Researcher: The surface our minibinder covers on the host attachment protein from Chlamydiia is a helix and its neighbouring strands, with a hydrophobic centre and a charged rim.

The target is: MPHTLTWIVVANSSKAKIYRLAKFPKIEELLVLNHPESRLQDQVLEGRKPGRNFQSGGTTRHAYEPETDPKEVEKEKFARSLGDYICAAHYKGEFTRLYLMANPAFLGLVRHHINTSTQKTIVAEVAKDLTDCPIPEIEHHLVNI

The starting binder, 68 residues long, is: SVPFSRGDLRVFDAFHRALRRITELSEEGRITPEEARRLRQRVQAAFNRFLEGYADRRAAEERAAAAQ

The two are predicted to dock like this:
Amino acid sequence: MPHTLTWIVVANSSKAKIYRLAKFPKIEELLVLNHPESRLQDQVLEGRKPGRNFQSGGTTRHAYEPETDPKEVEKEKFARSLGDYICAAHYKGEFTRLYLMANPAFLGLVRHHINTSTQKTIVAEVAKDLTDCPIPEIEHHLVNI
Amino acid sequence: SVPFSRGDLRVFDAFHRALRRITELSEEGRITPEEARRLRQRVQAAFNRFLEGYADRRAAEERAAAAQ
């Protein structure tokens, strides 16, 4: 193959930005993935309505709710989708080197969904949510790894 | 770690190829940076639509395979 192909993935639990390395340290944005469902808390908490259907929620539901927070389920779904996409890209040869940058909790979720061969491509991880950072700031992180 | 369905792998591959082609055209100077951005945004919109419900479909496929 003619040269090294590098991806930089910057993510949190509701958004991921995928960049390619052009000429070090310059990057170019390829794709933005969104999963707004990970931010459902405000809609869920707005004005509880104890109607007859919601009256059943006041019964013995304790065994159900503690384990399956809908927002946490959505974060896991997004980590699965992102991890699967990264693995498929590696399998097809779209990159040989990977930088992974995400807040600590989401970084762990994504790594769980990345297979061993793809994990071996990870050059470095940055345990920070950089999804709102402009490209020059992400490039600064690349220089200082 | 569960193998992809052939259909999902084809969709991922199509999106990867589309993004790679846009990069090639841009580097060859056949499209402008603005055109490349617009084309990437169209691919992005389609891919985000594909990902809606993706995790649920994968979970259902895994359950069906486990029942074999």
């Amino acid at each position: 193959m003619p040269h090294t192909l590098t991806w930089i993935v910057v993510a949190n639990s509701s958004k991921a930005k995928i960049y390619r390395l052009a000429k070090f340290p310059k990057i170019e944005e390829l794709l933005v993935l969104n999963h707004p469902e990970s931010r459902l808390q405000d809609q869920v908490l707005e004005g509880r309505k104890p109607g007859r259907n919601f009256q059943s929620g006041g019964t013995t539901r304790h065994a159900y709710e503690p384990e399956t927070d809908p927002k946490e389920v959505e974060k896991e779904k997004f980590a699965r989708s992102l991890g699967d996409y990264i693995c498929a890209a590696h399998y097809k040869g779209e990159f040989t080197r990977l930088y992974l940058m995400a807040n600590p909790a989401f970084l762990g979720l994504v790594r769980h969904h990345i297979n061993t061969s793809t994990q071996k491509t990870i050059v470095a991880e940055v345990a920070k949510d950089l999804t709102d950072c402009p490209i020059p700031e992400i490039e600064h992180h690349l220089v200082n790894i | 770690s569960v193998p992809f369905s052939r259909g999902d792998l084809r969709v991922f591959d199509a999106f990867h190829r589309a993004l790679r082609r846009i990069t090639e055209l841009s580097e060859e100077g056949r499209i402008t940076p603005e055109e490349a951005r617009r084309l990437r945004q169209r691919v992005q919109a389609a891919f985000n639509r594909f990902l809606e419900g993706y995790a649920d479909r994968r979970a259902a496929e895994e359950r069906a395979a486990a029942a074999q």

Modeller: All the structures and binding outcomes here are computed, and none is measured. Every mutation is in the binder, and each variant builds on the baseline, the best design so far.

Researcher: What happens to binding with glutamate 27 to leucine and aspartate 56 to serine? The original residues form salt bridges with target Arg20 and Lys77, respectively.

Modeller: Binding is predicted to deteriorate. Leu27 finds no steady partner, while Ser56 hydrogen-bonds to target Lys77. Losing charge pairs probably hurts, but neither mutation can be singled out.

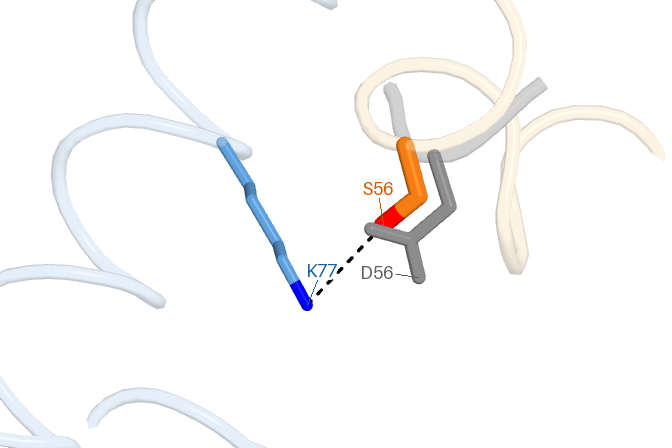
Aspartate 56 to serine beside target Lys77, with the old side chain gray, the new one orange and the target blue. Each close-up shows one of several predicted models, with close polar atoms joined by dashes; the text goes by what most predictions agree on, which may be fewer bonds.

Researcher: Does histidine 16 to phenylalanine gain or lose affinity? The histidine hydrogen-bonds to target Tyr85 and touches Ala88, Ala89 and Glu94.

Modeller: It gains predicted affinity and becomes the baseline. Phe16 gives up the hydrogen bond, keeps those neighbours and adds target Lys92. A nonpolar ring seems to suit this tyrosine and alanine patch.

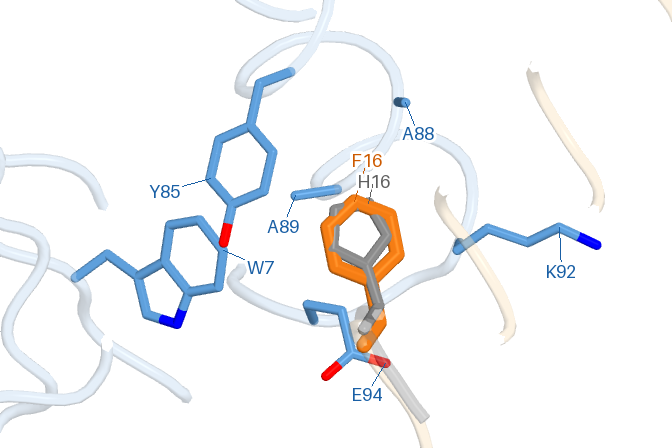
Histidine 16 to phenylalanine among target Tyr85, Ala88, Ala89 and Lys92.

Researcher: Does glutamine 44 to isoleucine raise binding? This second-helix glutamine lies against target Leu31 and Val32, hydrogen-bonding to the latter's backbone.

Modeller: No, predicted binding falls sharply. The binder cannot be placed reliably, so there are no contacts to interpret, though isoleucine's side chain cannot supply that hydrogen bond.

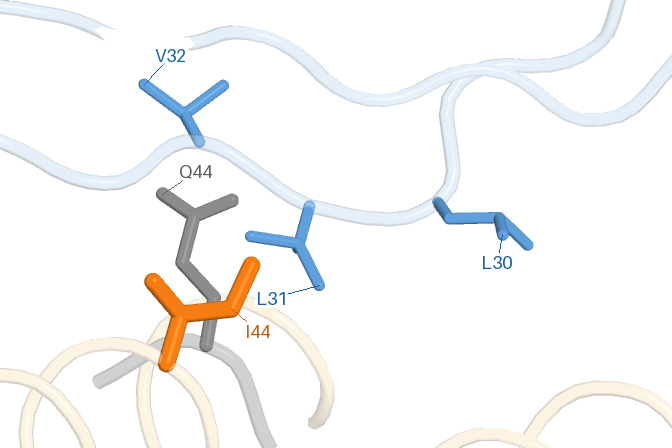
Glutamine 44 to isoleucine near target Leu30, Leu31 and Val32.

Researcher: Where does phenylalanine 16 to tyrosine plus glutamine 44 to valine stand? These positions cover the target's Tyr85 patch and Val32 backbone.

Modeller: Far behind the baseline in the predictions. Tyr16 hydrogen-bonds to the backbone of target Ala89, but Val44 only grazes the strand and loses its hydrogen bond. Either mutation could contribute.

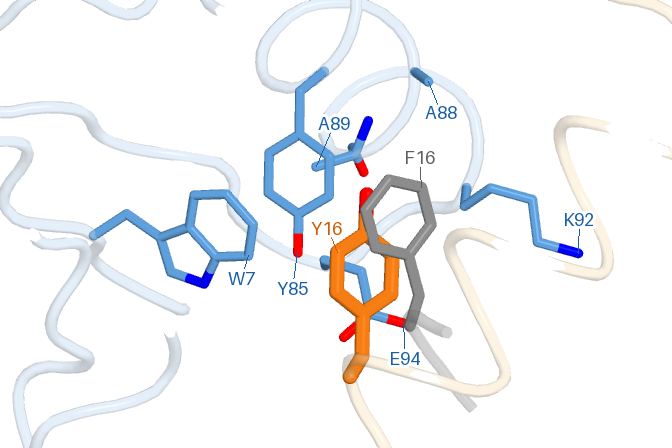
Phenylalanine 16 to tyrosine among target Tyr85, Ala89 and Glu94.

Researcher: What happens with glutamine 44 to valine alone, at that same backbone contact?

Modeller: Modelled binding deteriorates greatly. Val44 touches target Leu31, which apparently cannot replace the hydrogen bond. Valine alone could explain the previous result, leaving tyrosine's effect unsettled.

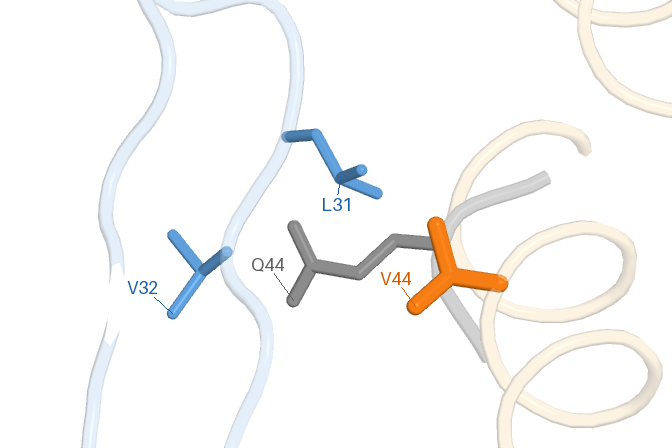
Glutamine 44 to valine beside target Leu31 and Val32.

Researcher: Does serine 1 to histidine gain or lose affinity? This terminal serine has no lasting target contact.

Modeller: Neither; predicted affinity is about unchanged, so serine stays. His1 also remains free of the target.

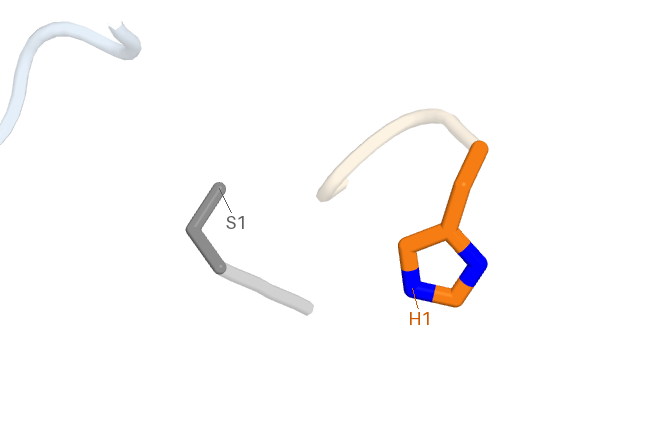
Serine 1 to histidine, with the old binder overlaid on the new pose and no target residue close enough to draw.

Researcher: Say whether phenylalanine 4 to proline plus phenylalanine 16 to proline raises binding. Loop residue Phe4 touches target Asp84, Cys87 and Ala88, and Phe16 covers the Tyr85 patch.

Modeller: It doesn't; it lowers predicted binding. Pro4 retains only target Asp84, and Pro16 just brushes Tyr85. Lost aromatic packing and proline's strain on the first helix are both plausible causes.

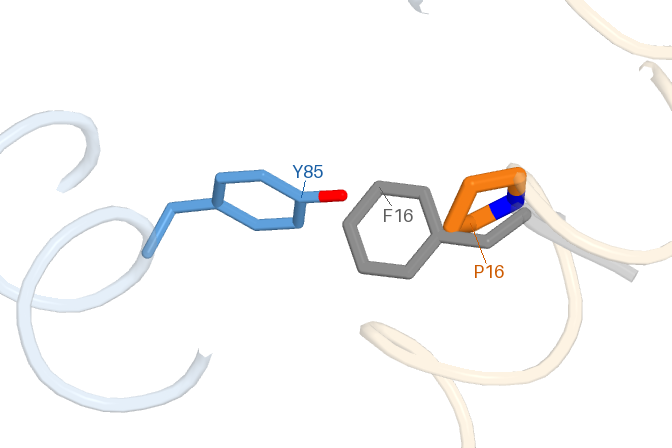
Phenylalanine 16 to proline, overlaid near target Tyr85.

Researcher: Where does glutamine 44 to serine stand? Again, this replaces the partner of target Leu31 and Val32.

Modeller: Ahead in predicted binding, making it the new baseline. Ser44 lets go of Leu31 but keeps the hydrogen bond to Val32's backbone. Given isoleucine and valine, that bond seems to matter more than bulk, and a shorter side chain may cost less to hold still.

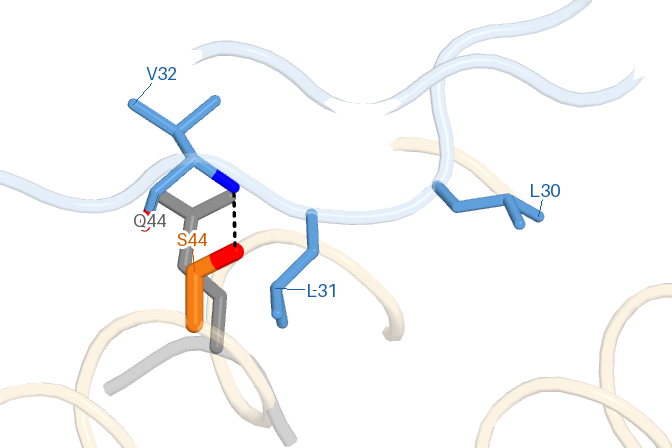
Glutamine 44 to serine beside target Leu30, Leu31 and Val32.

Researcher: What happens with phenylalanine 4 to glutamate and arginine 58 to lysine? Phe4 touches target Cys87 and Ala88, while Arg58 pairs with target Asp84 beside Arg80.

Modeller: Binding is expected to stay level, so neither is kept. Glu4 has no stable contact, and Lys58 touches target Arg80 without the salt bridge. The lost contacts appear dispensable.

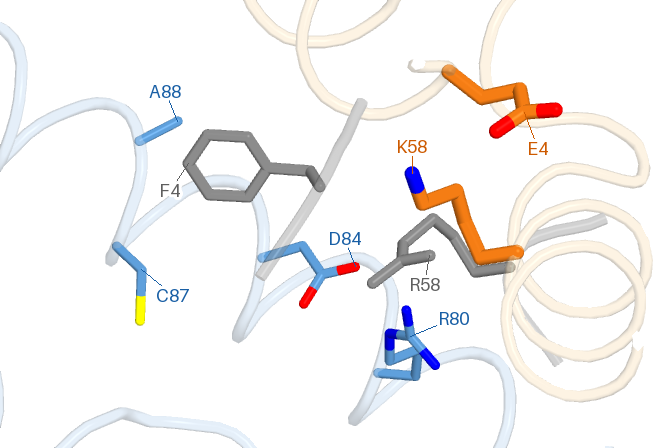
Arginine 58 to lysine and phenylalanine 4 to glutamate near target Arg80, Asp84, Cys87 and Ala88.

Researcher: Does glutamate 27 to aspartate with asparagine 48 to tyrosine gain or lose affinity? Glu27 pairs with target Arg20, and Asn48 hydrogen-bonds to the target backbone at Val32 and Asn34.

Modeller: It loses a great deal of predicted affinity. Asp27 drops the salt bridge. Tyr48 reaches target Phe78 and hydrogen-bonds to His35, but forfeits both backbone bonds. Either loss may matter.

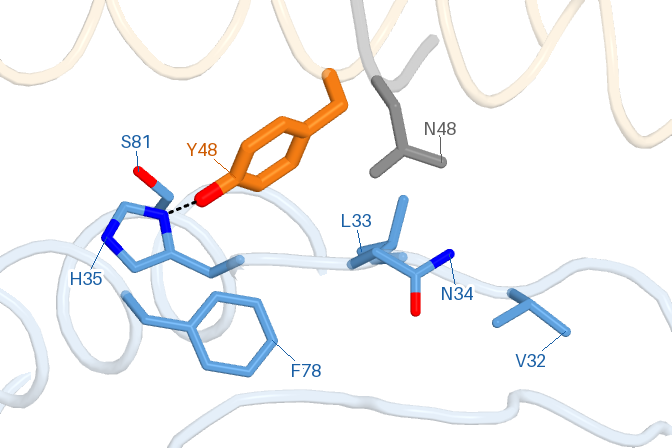
Asparagine 48 to tyrosine among target Leu33, Asn34, His35 and Phe78.

Researcher: Does aspartate 13 to asparagine plus glutamate 27 to tyrosine raise binding? These acids pair with target Lys92 and Arg20.

Modeller: It doesn't; computed binding is flat, and the baseline stands. Asn13 still touches target Lys92, and Tyr27 meets target Met1 and Pro2. The salt bridges may be minor, or the new packing may compensate.

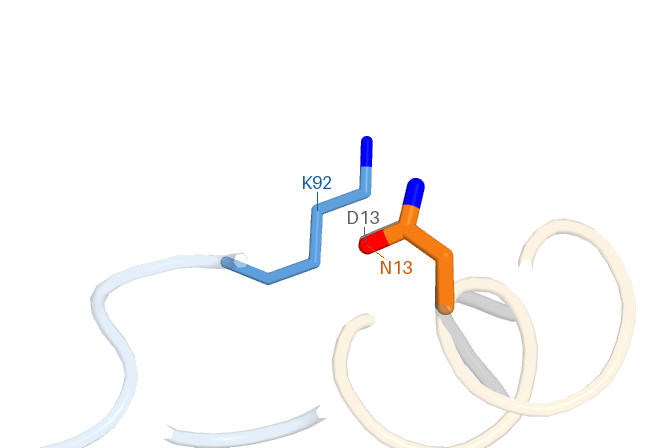
Aspartate 13 to asparagine beside target Lys92.

Researcher: Where does tyrosine 54 to lysine stand? The tyrosine rests on Ser81 and Asp84 of the target helix, hydrogen-bonding to Asp84.

Modeller: Far behind the baseline, as modelled. Lys54 makes no steady contact despite the nearby acid, suggesting that charge cannot replace the ring and its hydroxyl.

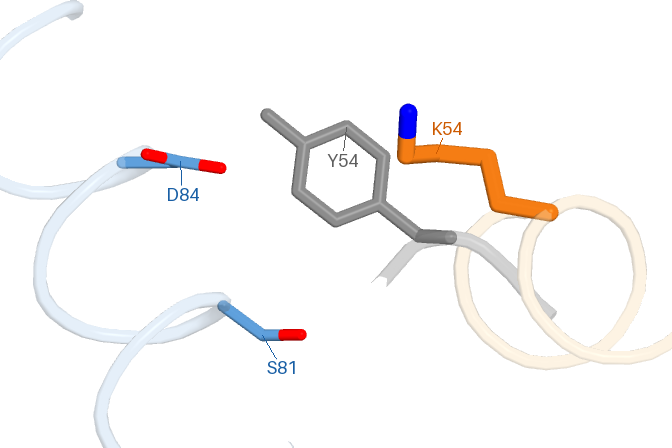
Tyrosine 54 to lysine near target Ser81 and Asp84.

Researcher: What happens with phenylalanine 4 to isoleucine, replacing the ring against target Cys87 and Ala88?

Modeller: Predicted binding stays level, leaving the baseline as it is. Ile4 touches target Asp84 instead, apparently an even trade.

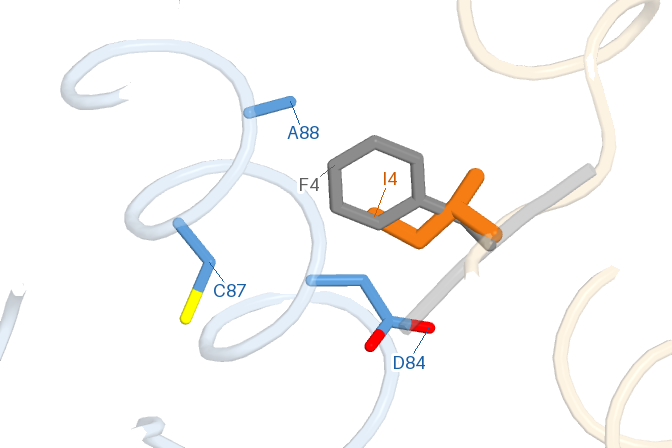
Phenylalanine 4 to isoleucine near target Asp84, Cys87 and Ala88.

Researcher: Does phenylalanine 16 to lysine, on the target's Tyr85 patch, gain or lose affinity?

Modeller: It loses predicted affinity heavily, and no dependable bound arrangement emerges. Burying a charge on that largely nonpolar patch is probably costly.

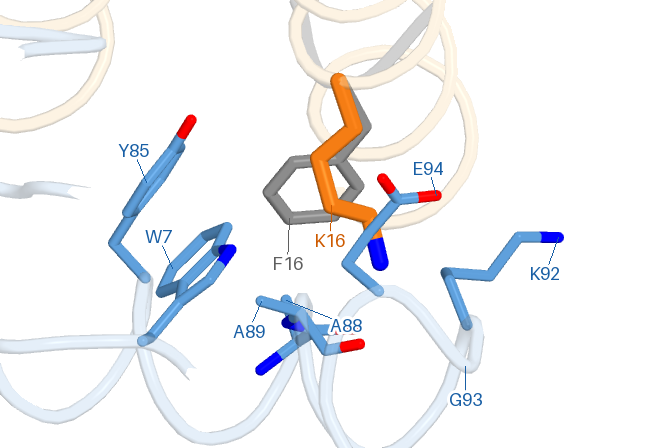
Phenylalanine 16 to lysine, laid onto the earlier pose near target Tyr85, Ala88, Ala89 and Glu94.

Researcher: Say whether asparagine 48 to phenylalanine plus alanine 55 to lysine raises binding. Asn48 bonds to the target strand's backbone, and Ala55 touches target Lys77.

Modeller: It doesn't; computed binding drops steeply. The binder shifts, with Phe48 against target Leu33, Phe78, Ser81 and Tyr85, and Lys55 against target Arg80. Losing Asn48's hydrogen bonds is again a likely cause, though neither variant isolates it.

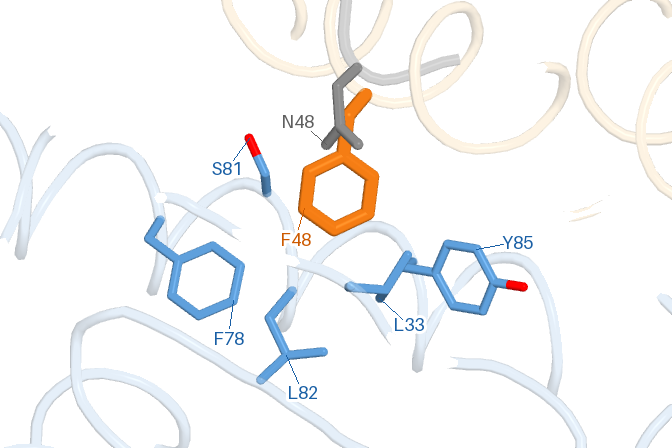
Asparagine 48 to phenylalanine, overlaid among target Leu33, Phe78, Ser81 and Tyr85.

Researcher: Where does phenylalanine 4 to isoleucine plus glutamate 52 to arginine stand? Phe4 touches target Cys87 and Ala88, while Glu52 has no regular partner.

Modeller: Ahead in the predictions, so both join the baseline. Ile4 touches target Asp84, and Arg52 skims target Glu37. Since isoleucine alone is level, arginine seems responsible, alone or in combination. Charge attraction may help, but such faint contact explains little.

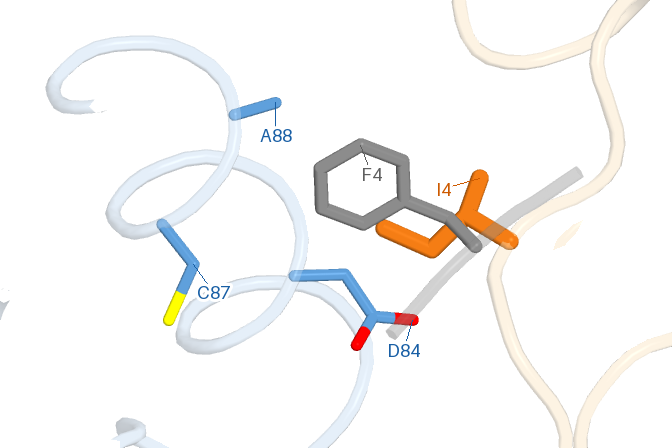
Phenylalanine 4 to isoleucine in the paired variant, near target Asp84, Cys87 and Ala88.

Researcher: What happens with aspartate 56 to tryptophan? The aspartate pairs with target Lys77 but sits near target Glu74.

Modeller: Binding is predicted to stay level, so aspartate remains. Trp56 hardly reaches Lys77; relief from Glu74's repulsion may offset the lost salt bridge.

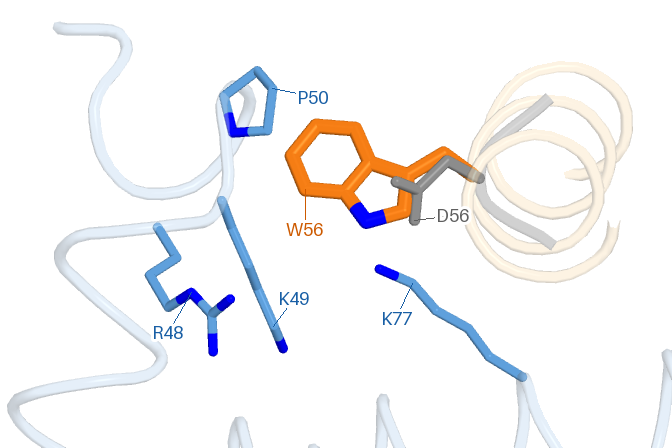
Aspartate 56 to tryptophan near target Arg48, Lys49, Pro50 and Lys77.

Researcher: Which design is best overall?

Modeller: The one carrying phenylalanine 4 to isoleucine, histidine 16 to phenylalanine, glutamine 44 to serine and glutamate 52 to arginine. Its predicted binding is far better than the starting design's, with a confidently modelled interface.

Its sequence is: SVPISRGDLRVFDAFFRALRRITELSEEGRITPEEARRLRQRVSAAFNRFLRGYADRRAAEERAAAAQ

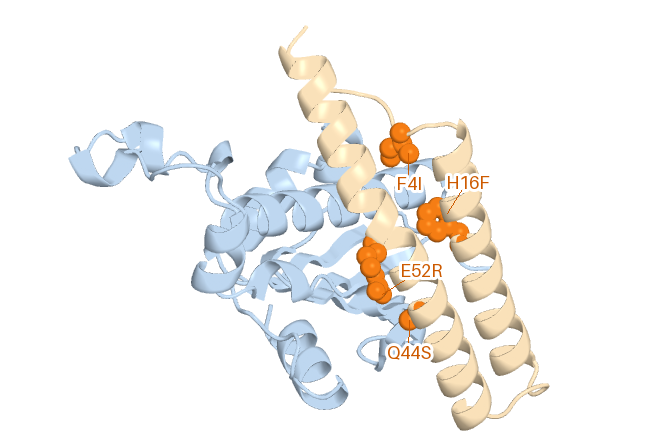
The final complex, with the target pale blue, the binder pale orange and side chains that differ from the start as orange spheres.

Researcher: What does this target want from a binder?

Modeller: Against the target helix, the predictions favor aromatic binder residues: Phe16 on the Tyr85 patch and Tyr54 over Ser81 and Asp84. Along the target strand, they favor compact polar side chains that hydrogen-bond to backbone: binder Ser44 and probably Asn48. Binder Phe12, Leu19, Phe47 and Leu51 supply hydrophobic packing, although no variant tests them.

The rim is more tolerant, with arginine apparently favored at binder position 52, though losing the salt bridges from 27 and 56 together is predicted to hurt. The predictions argue against lysine at 16 or 54 and branched hydrophobic residues at 44, and less certainly against proline at 16 and large rings at 48.